Researcher: This site on Treponema dihydrofolate reductase mixes greasy side chains with charged ones, across helices and loops. How does a small binder cover the former without stranding polar groups away from water?

The target is: MIALIAARSKNNVIGKNGRLPWNIPEDLKRFKKLTDGNTVIMGRKTFEDIGAPLVNRFNIVLSRTKKIKTENCITAENFSEALKKAASSDVFIIGGEAVFREALPIVDIMYITEIDAEYSGDTYFPQFELTEFERTEGHKIDTPVPYRYVTYIKKIKIL

The starting 63-residue minibinder is: SATEAANRFFLRHLRRLKRELKKAKGDKEKEKEIEEKIENAFLFFAVVLDEENAEKLKKLLEQ

Predicted complex (target, then binder):
Amino acid sequence: MIALIAARSKNNVIGKNGRLPWNIPEDLKRFKKLTDGNTVIMGRKTFEDIGAPLVNRFNIVLSRTKKIKTENCITAENFSEALKKAASSDVFIIGGEAVFREALPIVDIMYITEIDAEYSGDTYFPQFELTEFERTEGHKIDTPVPYRYVTYIKKIKIL
Amino acid sequence: SATEAANRFFLRHLRRLKRELKKAKGDKEKEKEIEEKIENAFLFFAVVLDEENAEKLKKLLEQ
């Protein structure tokens, strides 16, 4: 299963200067819980912004120039190669903007934290066709920043 | 180990950010941006990577 996991503001921001503009520790805990024990795919800039491979996950960093080969972290030149090298049946695409854009046509599910506030930023979640997904939203969590967990499940095409 | 490797990567990352903060001395807006980057990195590391070692690294950087 190919999953995407992201958090975005009301105005579709996902980052500013290599960081999240908000501070929601419970969302980071959810990110860990969902991705633990699985393969994660990320862009080089996202890897550099995080600053380390994610422990207890198999990390694939998309880069044509950088080479990483450690026990739990490798590079792949493109998305197709990354999917072939995945070490688990579930794969989580964790960003950034360009990688999300490339992943949208092939994802089965998107776990998106939707923050009910506007933020200034320099990276955005890509536009996507809402009618291709079934949207299920959780209850609103009001403090300290209002947000909710939203799941987008790709509709099965019946021929 | 994968944890020791991640800690070495993360320490290098923090040292890089700390050097950027020194270079930004006198530019209060840039200083604030880099300080927020450091805080965000610690939160991510503590929650997602290694809670026990994140606190130790935070203390080392404050010295």

Modeller: Every structure and binding outcome here is computed, not measured. The starting binder has no reliable pose. Mutations always refer to the binder, and each trial is compared with the parent sequence, the best so far.

Researcher: How does p.Leu43Glu affect the favourability of binding?

Modeller: It is predicted to go down. Helix 2 trades a hydrophobic side chain for an acid, but neither version docks convincingly, so contacts cannot say why.

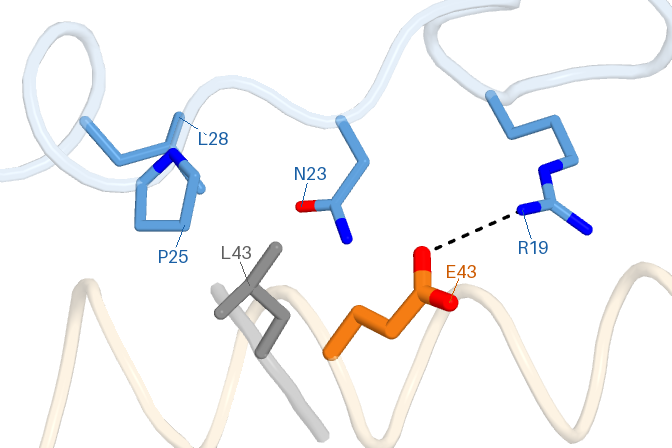
The p.Leu43Glu mutation near target Pro25 and Leu28, with old side chains gray, new ones orange and target residues blue. The close-ups each come from a single predicted structure, whose polar contacts are dashed; the text follows the consensus of the predictions, so the two can differ.

Researcher: Is the binder worse after p.Phe44Arg+p.Val47Thr?

Modeller: Yes, it is predicted to bind worse. Helix 2 loses nonpolar surface, which might matter, though the pose remains uncertain.

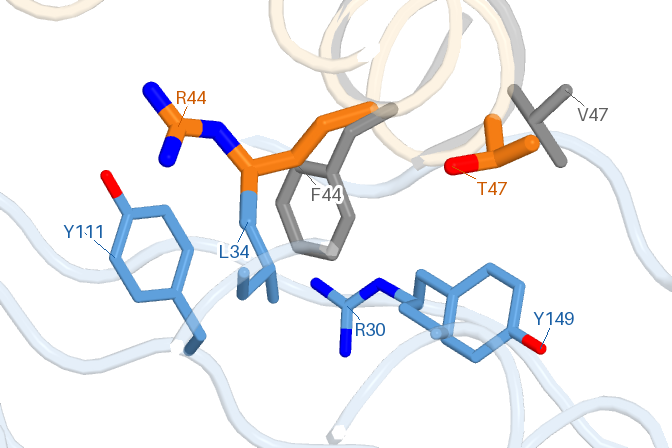
The p.Phe44Arg+p.Val47Thr mutations near target Arg30 and Leu34, old binder laid onto the new pose.

Researcher: What is the effect of p.Ala6Asn+p.Lys37Arg?

Modeller: Negative, in the prediction. Asparagine suits helix 1 less than alanine, while arginine keeps the charge in helix 2. No dependable contacts separate their effects.

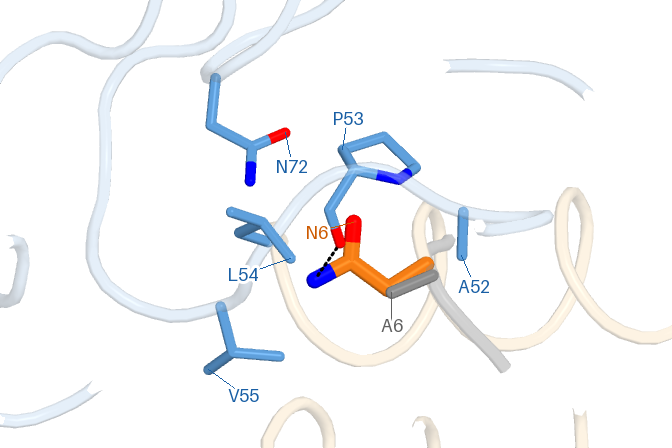
The p.Ala6Asn mutation near target Pro53 and Val55.

Researcher: Would dropping p.Glu36Arg mean missing a better binder?

Modeller: No, predicted binding is about the same. This helix 2 charge reversal leaves the binder without a settled pose.

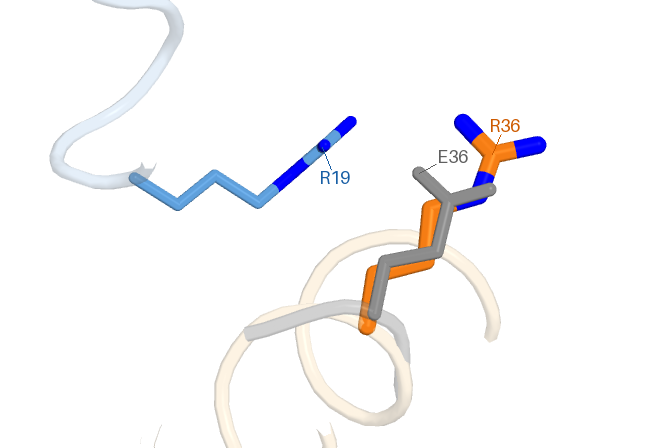
The p.Glu36Arg mutation near target Arg19.

Researcher: What does p.Ser1Asp+p.Ala6Ile do to the favourability of binding?

Modeller: The prediction has it falling. The N-terminus gains an acid and helix 1 a branched side chain, with no trustworthy interface to explain the decline.

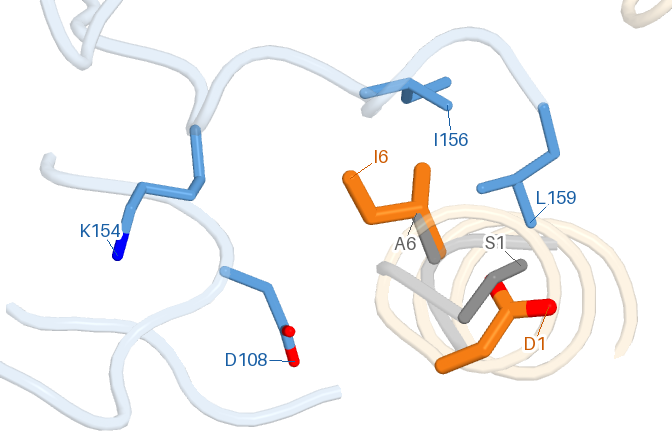
The p.Ser1Asp+p.Ala6Ile mutations near target Lys154 and Ile156, old binder laid onto the new pose.

Researcher: Does p.Phe10Gln+p.Asn40Ser make a worse binder?

Modeller: No, it is expected to bind about the same. Helix 1 loses a ring and helix 2 an amide, and docking stays unresolved. The parent sequence is still the starting one.

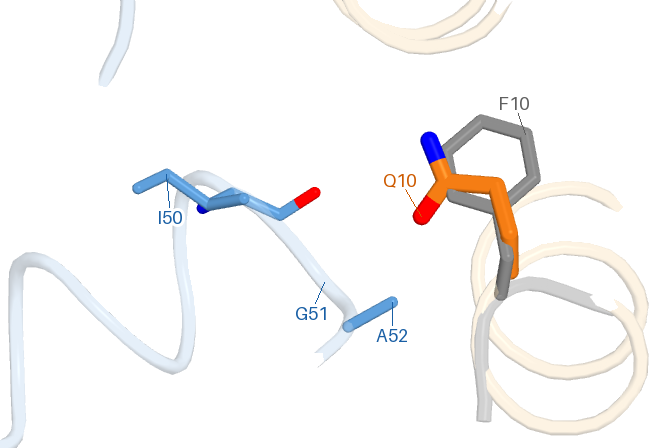
The p.Phe10Gln mutation near target Ile50, Gly51 and Ala52.

Researcher: What is the verdict on p.Val48Asn?

Modeller: Strongly positive in the prediction, and it becomes the parent sequence. A defined pose appears. In helix 2, Asn48 rests against target Phe31 and hydrogen-bonds to target Arg57 through both side chain and backbone. An amide plausibly suits this border between ring and charge, though removing the β-branched valine may matter too.

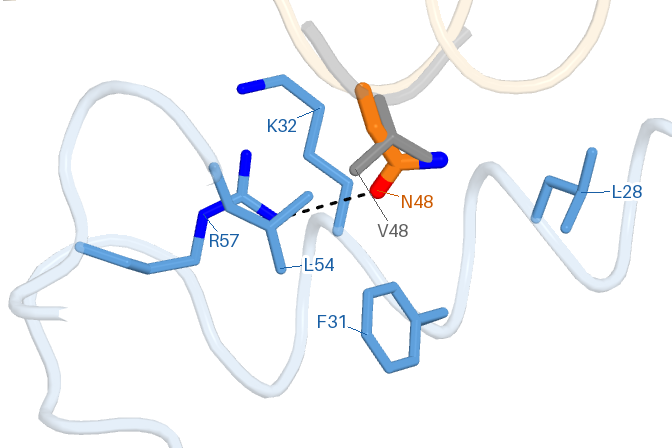
The p.Val48Asn mutation near target Phe31, Leu54 and Arg57.

Researcher: If I skip p.Leu43Glu on this new parent sequence, do I miss a better binder?

Modeller: No, predicted binding declines sharply. Binder Leu43 lies against target Pro25 and Leu28, and with glutamate the pose is no longer reliable. Burying a carboxylate against hydrocarbon probably costs too much.

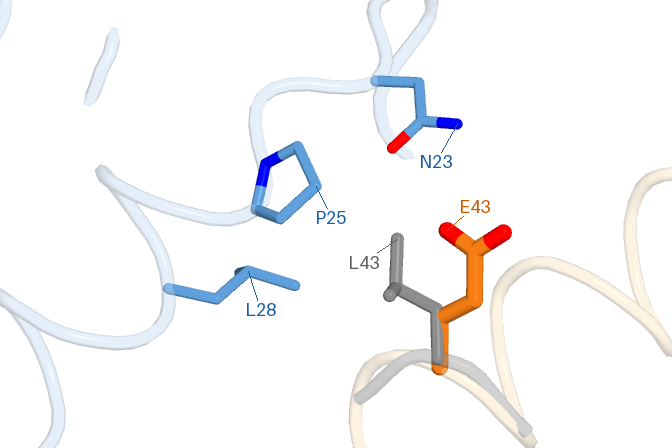
The p.Leu43Glu mutation near target Pro25 and Leu28, variant laid onto the earlier pose.

Researcher: How favourable is binding with p.Ala6Ile+p.Leu43Val?

Modeller: Far less so, as modelled, and the pose becomes uncertain. Binder Ala6 only grazes target Ala52, Pro53 and Val55, so isoleucine may crowd that loop. Valine may fall short of target Leu28. Either could be responsible.

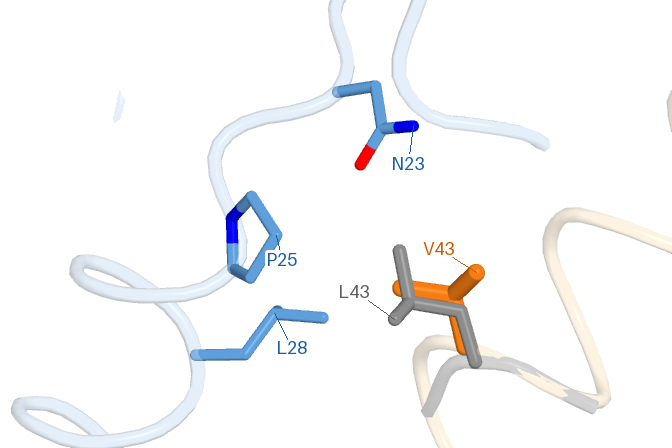
The p.Leu43Val mutation near target Pro25 and Leu28, variant laid onto the earlier pose.

Researcher: Is binding worse after p.Leu49Asn?

Modeller: No, it is predicted to be about the same, so the mutation is not kept. Late in helix 2, leucine covers target Leu54 and Val55. Asparagine still touches Val55 and hydrogen-bonds to its backbone. Binder Phe10 and Phe45 gain target Ala52, while binder Lys37 and Leu43 lose target Asn17 and Pro25, respectively. These exchanges may cancel.

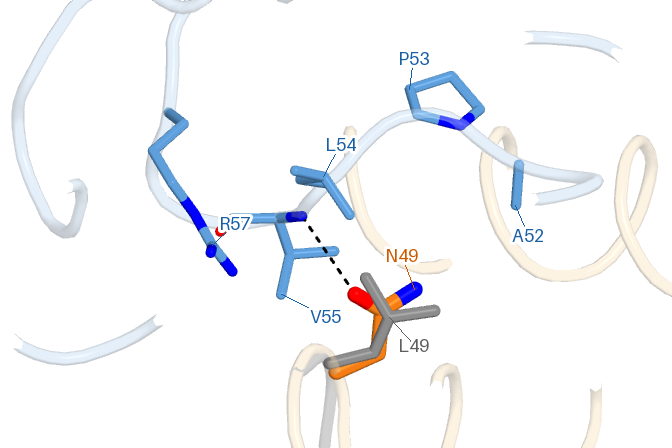
The p.Leu49Asn mutation near target Leu54 and Val55.

Researcher: And the effect of p.Asn40Ser+p.Leu49Asn?

Modeller: Positive, by prediction, and both are carried forward. Binder Ser40 leans on target Arg19, as asparagine does. Binder Asn49 now hydrogen-bonds to the backbone of target Pro53 as well as Val55, and binder Phe10 forms a backbone-to-backbone hydrogen bond with target Gly51. Since Asn49 alone is neutral, the smaller serine may let the helices settle against this loop.

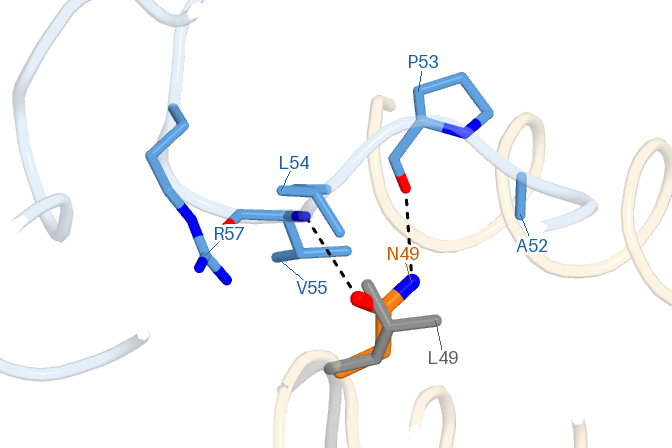
The p.Leu49Asn mutation near target Pro53 and Val55.

Researcher: I'm tempted to drop p.Ser1Asp. Would I miss a better binder?

Modeller: No, predicted binding declines. The binder's terminal serine brushes target Glu71. Aspartate makes a backbone hydrogen bond to it, but also brings like charges together, which may outweigh the bond.

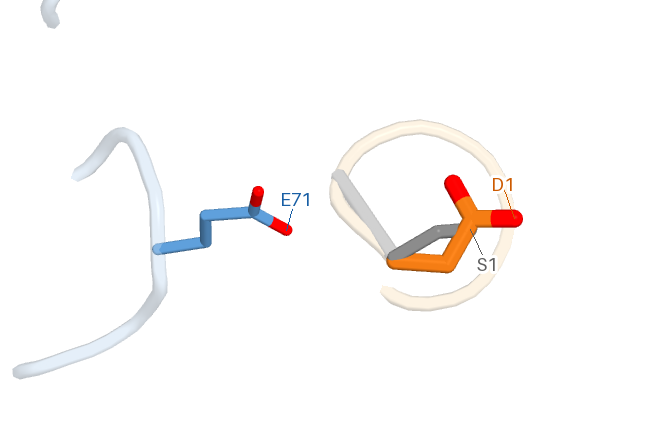
The p.Ser1Asp mutation near target Glu71.

Researcher: How does p.Ala5Val+p.Asn53Gln affect the favourability of binding?

Modeller: It is predicted to rise, and both join the parent sequence. In helix 1, Val5 reaches target Thr70, where alanine has no lasting contact, although binder Phe10 stops packing against target Gly51. Binder position 53, in helix 3, stays off the target. The added packing could help, as could glutamine's greater preference for helices.

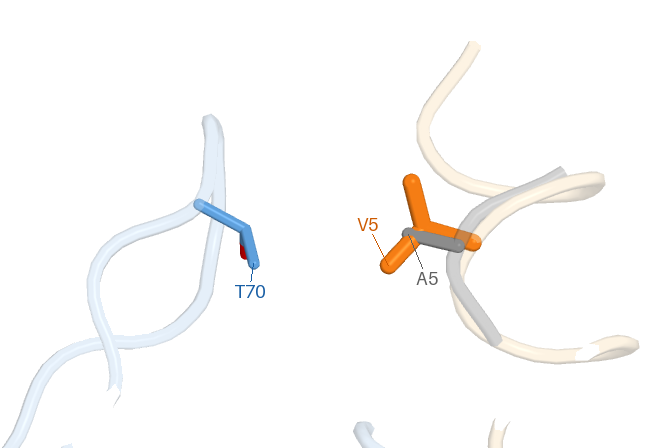
The p.Ala5Val mutation near target Thr70.

Researcher: Is the binder worse with p.Asn48Ala+p.Asn49Gln?

Modeller: No, modelled binding is about the same, and neither is kept. Binder Ala48 gives up packing on target Phe31 and Leu54 and the side-chain bond to target Arg57, but retains the backbone bond. Binder Gln49 preserves the bonds to the target loop, shifting its packing from Val55 to Leu54. So the amide at 48 seems dispensable, at least beside Gln49.

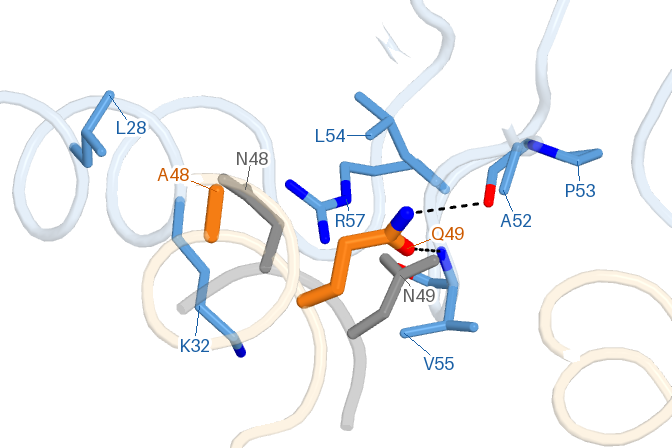
The p.Asn48Ala+p.Asn49Gln mutations near target Pro53, Val55 and Arg57.

Researcher: What effect does p.Phe10Leu+p.Phe44Thr have?

Modeller: A strongly negative one is predicted. In helix 2, Phe44 nestles among target Leu28, Phe31, Ile50 and Leu54, whereas threonine scarcely reaches Ile50. Binder Leu10 loses the backbone bond to target Gly51, and binder Ser40 leaves target Arg19. Uncovering the hydrophobic patch is a likely cost, though the mutations are not separated.

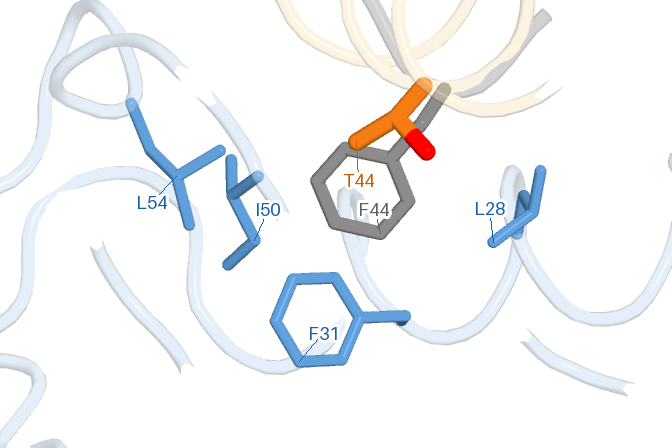
The p.Phe44Thr mutation near target Leu28, Phe31, Ile50 and Leu54.

Researcher: Would leaving out p.Lys37Arg+p.Asn49Val lose me a better binder?

Modeller: No, binding is expected to weaken. Binder Arg37 packs against target Asn17, which lysine only skims. Binder Val49 still touches target Val55, but its side chain cannot hydrogen-bond to the loop. Leucine is tolerated there earlier, so valine's shape or the arginine may also contribute.

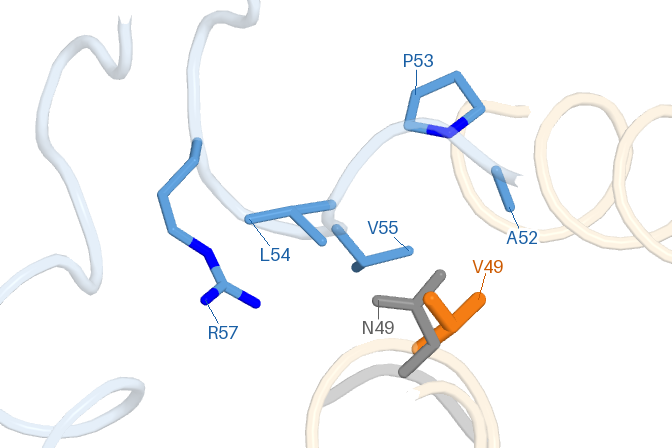
The p.Asn49Val mutation near target Pro53 and Val55.

Researcher: What happens to the favourability of binding with p.Asp50Gly?

Modeller: It goes up in the prediction, and glycine is carried forward. Neither residue, in the binder loop after helix 2, holds onto the target. Yet binder Phe10 regains packing on target Gly51, and binder Asn48 adds packing on target Arg57. Glycine may ease the turn and help indirectly.

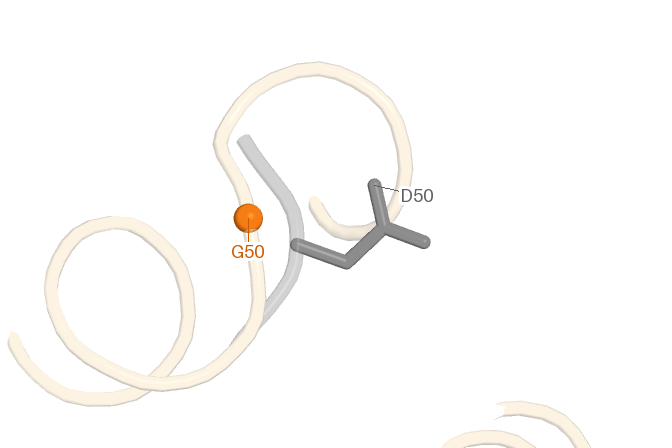
The p.Asp50Gly mutation, with no target residue close enough to draw.

Researcher: Does p.Glu36Asp+p.Phe44Leu leave a worse binder?

Modeller: Yes, it is predicted to bind worse. Binder Asp36 keeps glutamate's salt bridge to target Arg19, but binder Leu44 retains only target Ile50 from the ring's hydrophobic cluster. Binder Asn48 also loses target Phe31, and binder Asn49 its bond to target Pro53. Leucine is probably too small here, though it is not tested alone.

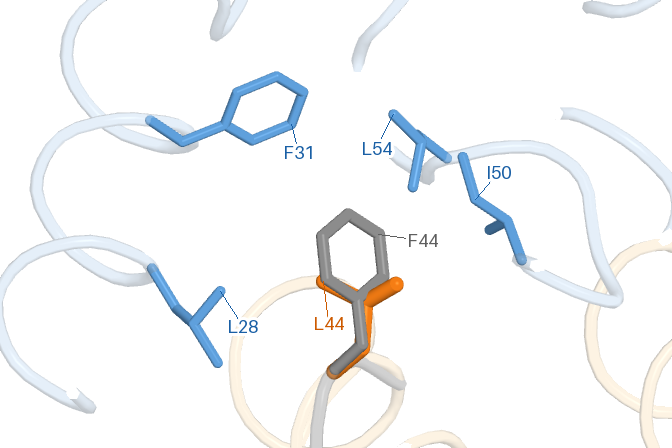
The p.Phe44Leu mutation near target Leu28, Phe31, Ile50 and Leu54.

Researcher: Which design is best overall?

Modeller: The one carrying p.Ala5Val+p.Asn40Ser+p.Val48Asn+p.Leu49Asn+p.Asp50Gly+p.Asn53Gln. It has a confidently modelled interface and is predicted to bind far better than the start.

Its sequence is: SATEVANRFFLRHLRRLKRELKKAKGDKEKEKEIEEKIESAFLFFAVNNGEEQAEKLKKLLEQ

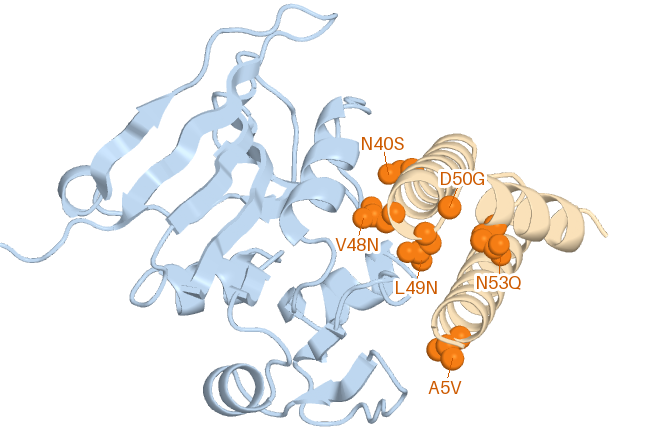
The final complex, target pale blue and binder pale orange, with side chains that differ from the start as orange spheres.

Researcher: So what does this target want from a binder?

Modeller: The predictions favour a hydrophobic centre on helix 2. Binder Phe44 supplies a large ring for target Leu28, Phe31, Ile50 and Leu54, while binder Leu43 and Val47 also cover Leu28. Beside it, they favour asparagine over valine at binder position 48, with its backbone bonded to target Arg57, and an amide at 49 for the backbone of target Pro53 and Val55. Small Ser40 and flexible Gly50 complete that stretch of the binder.

Around the edge, binder Phe9, Phe10 and Phe45 meet the target loop around Ala52, binder Val5 reaches target Thr70, and binder Glu36 pairs with target Arg19. Binder His13 and Glu33 hydrogen-bond to target Glu48 and Asn17, respectively, though neither is varied here.

The predictions disfavour an acid at binder position 43 or at the N-terminus. On the evidence of paired mutations only, they also argue against shrinking Leu43 or Phe44, enlarging Ala6, or putting valine at 49.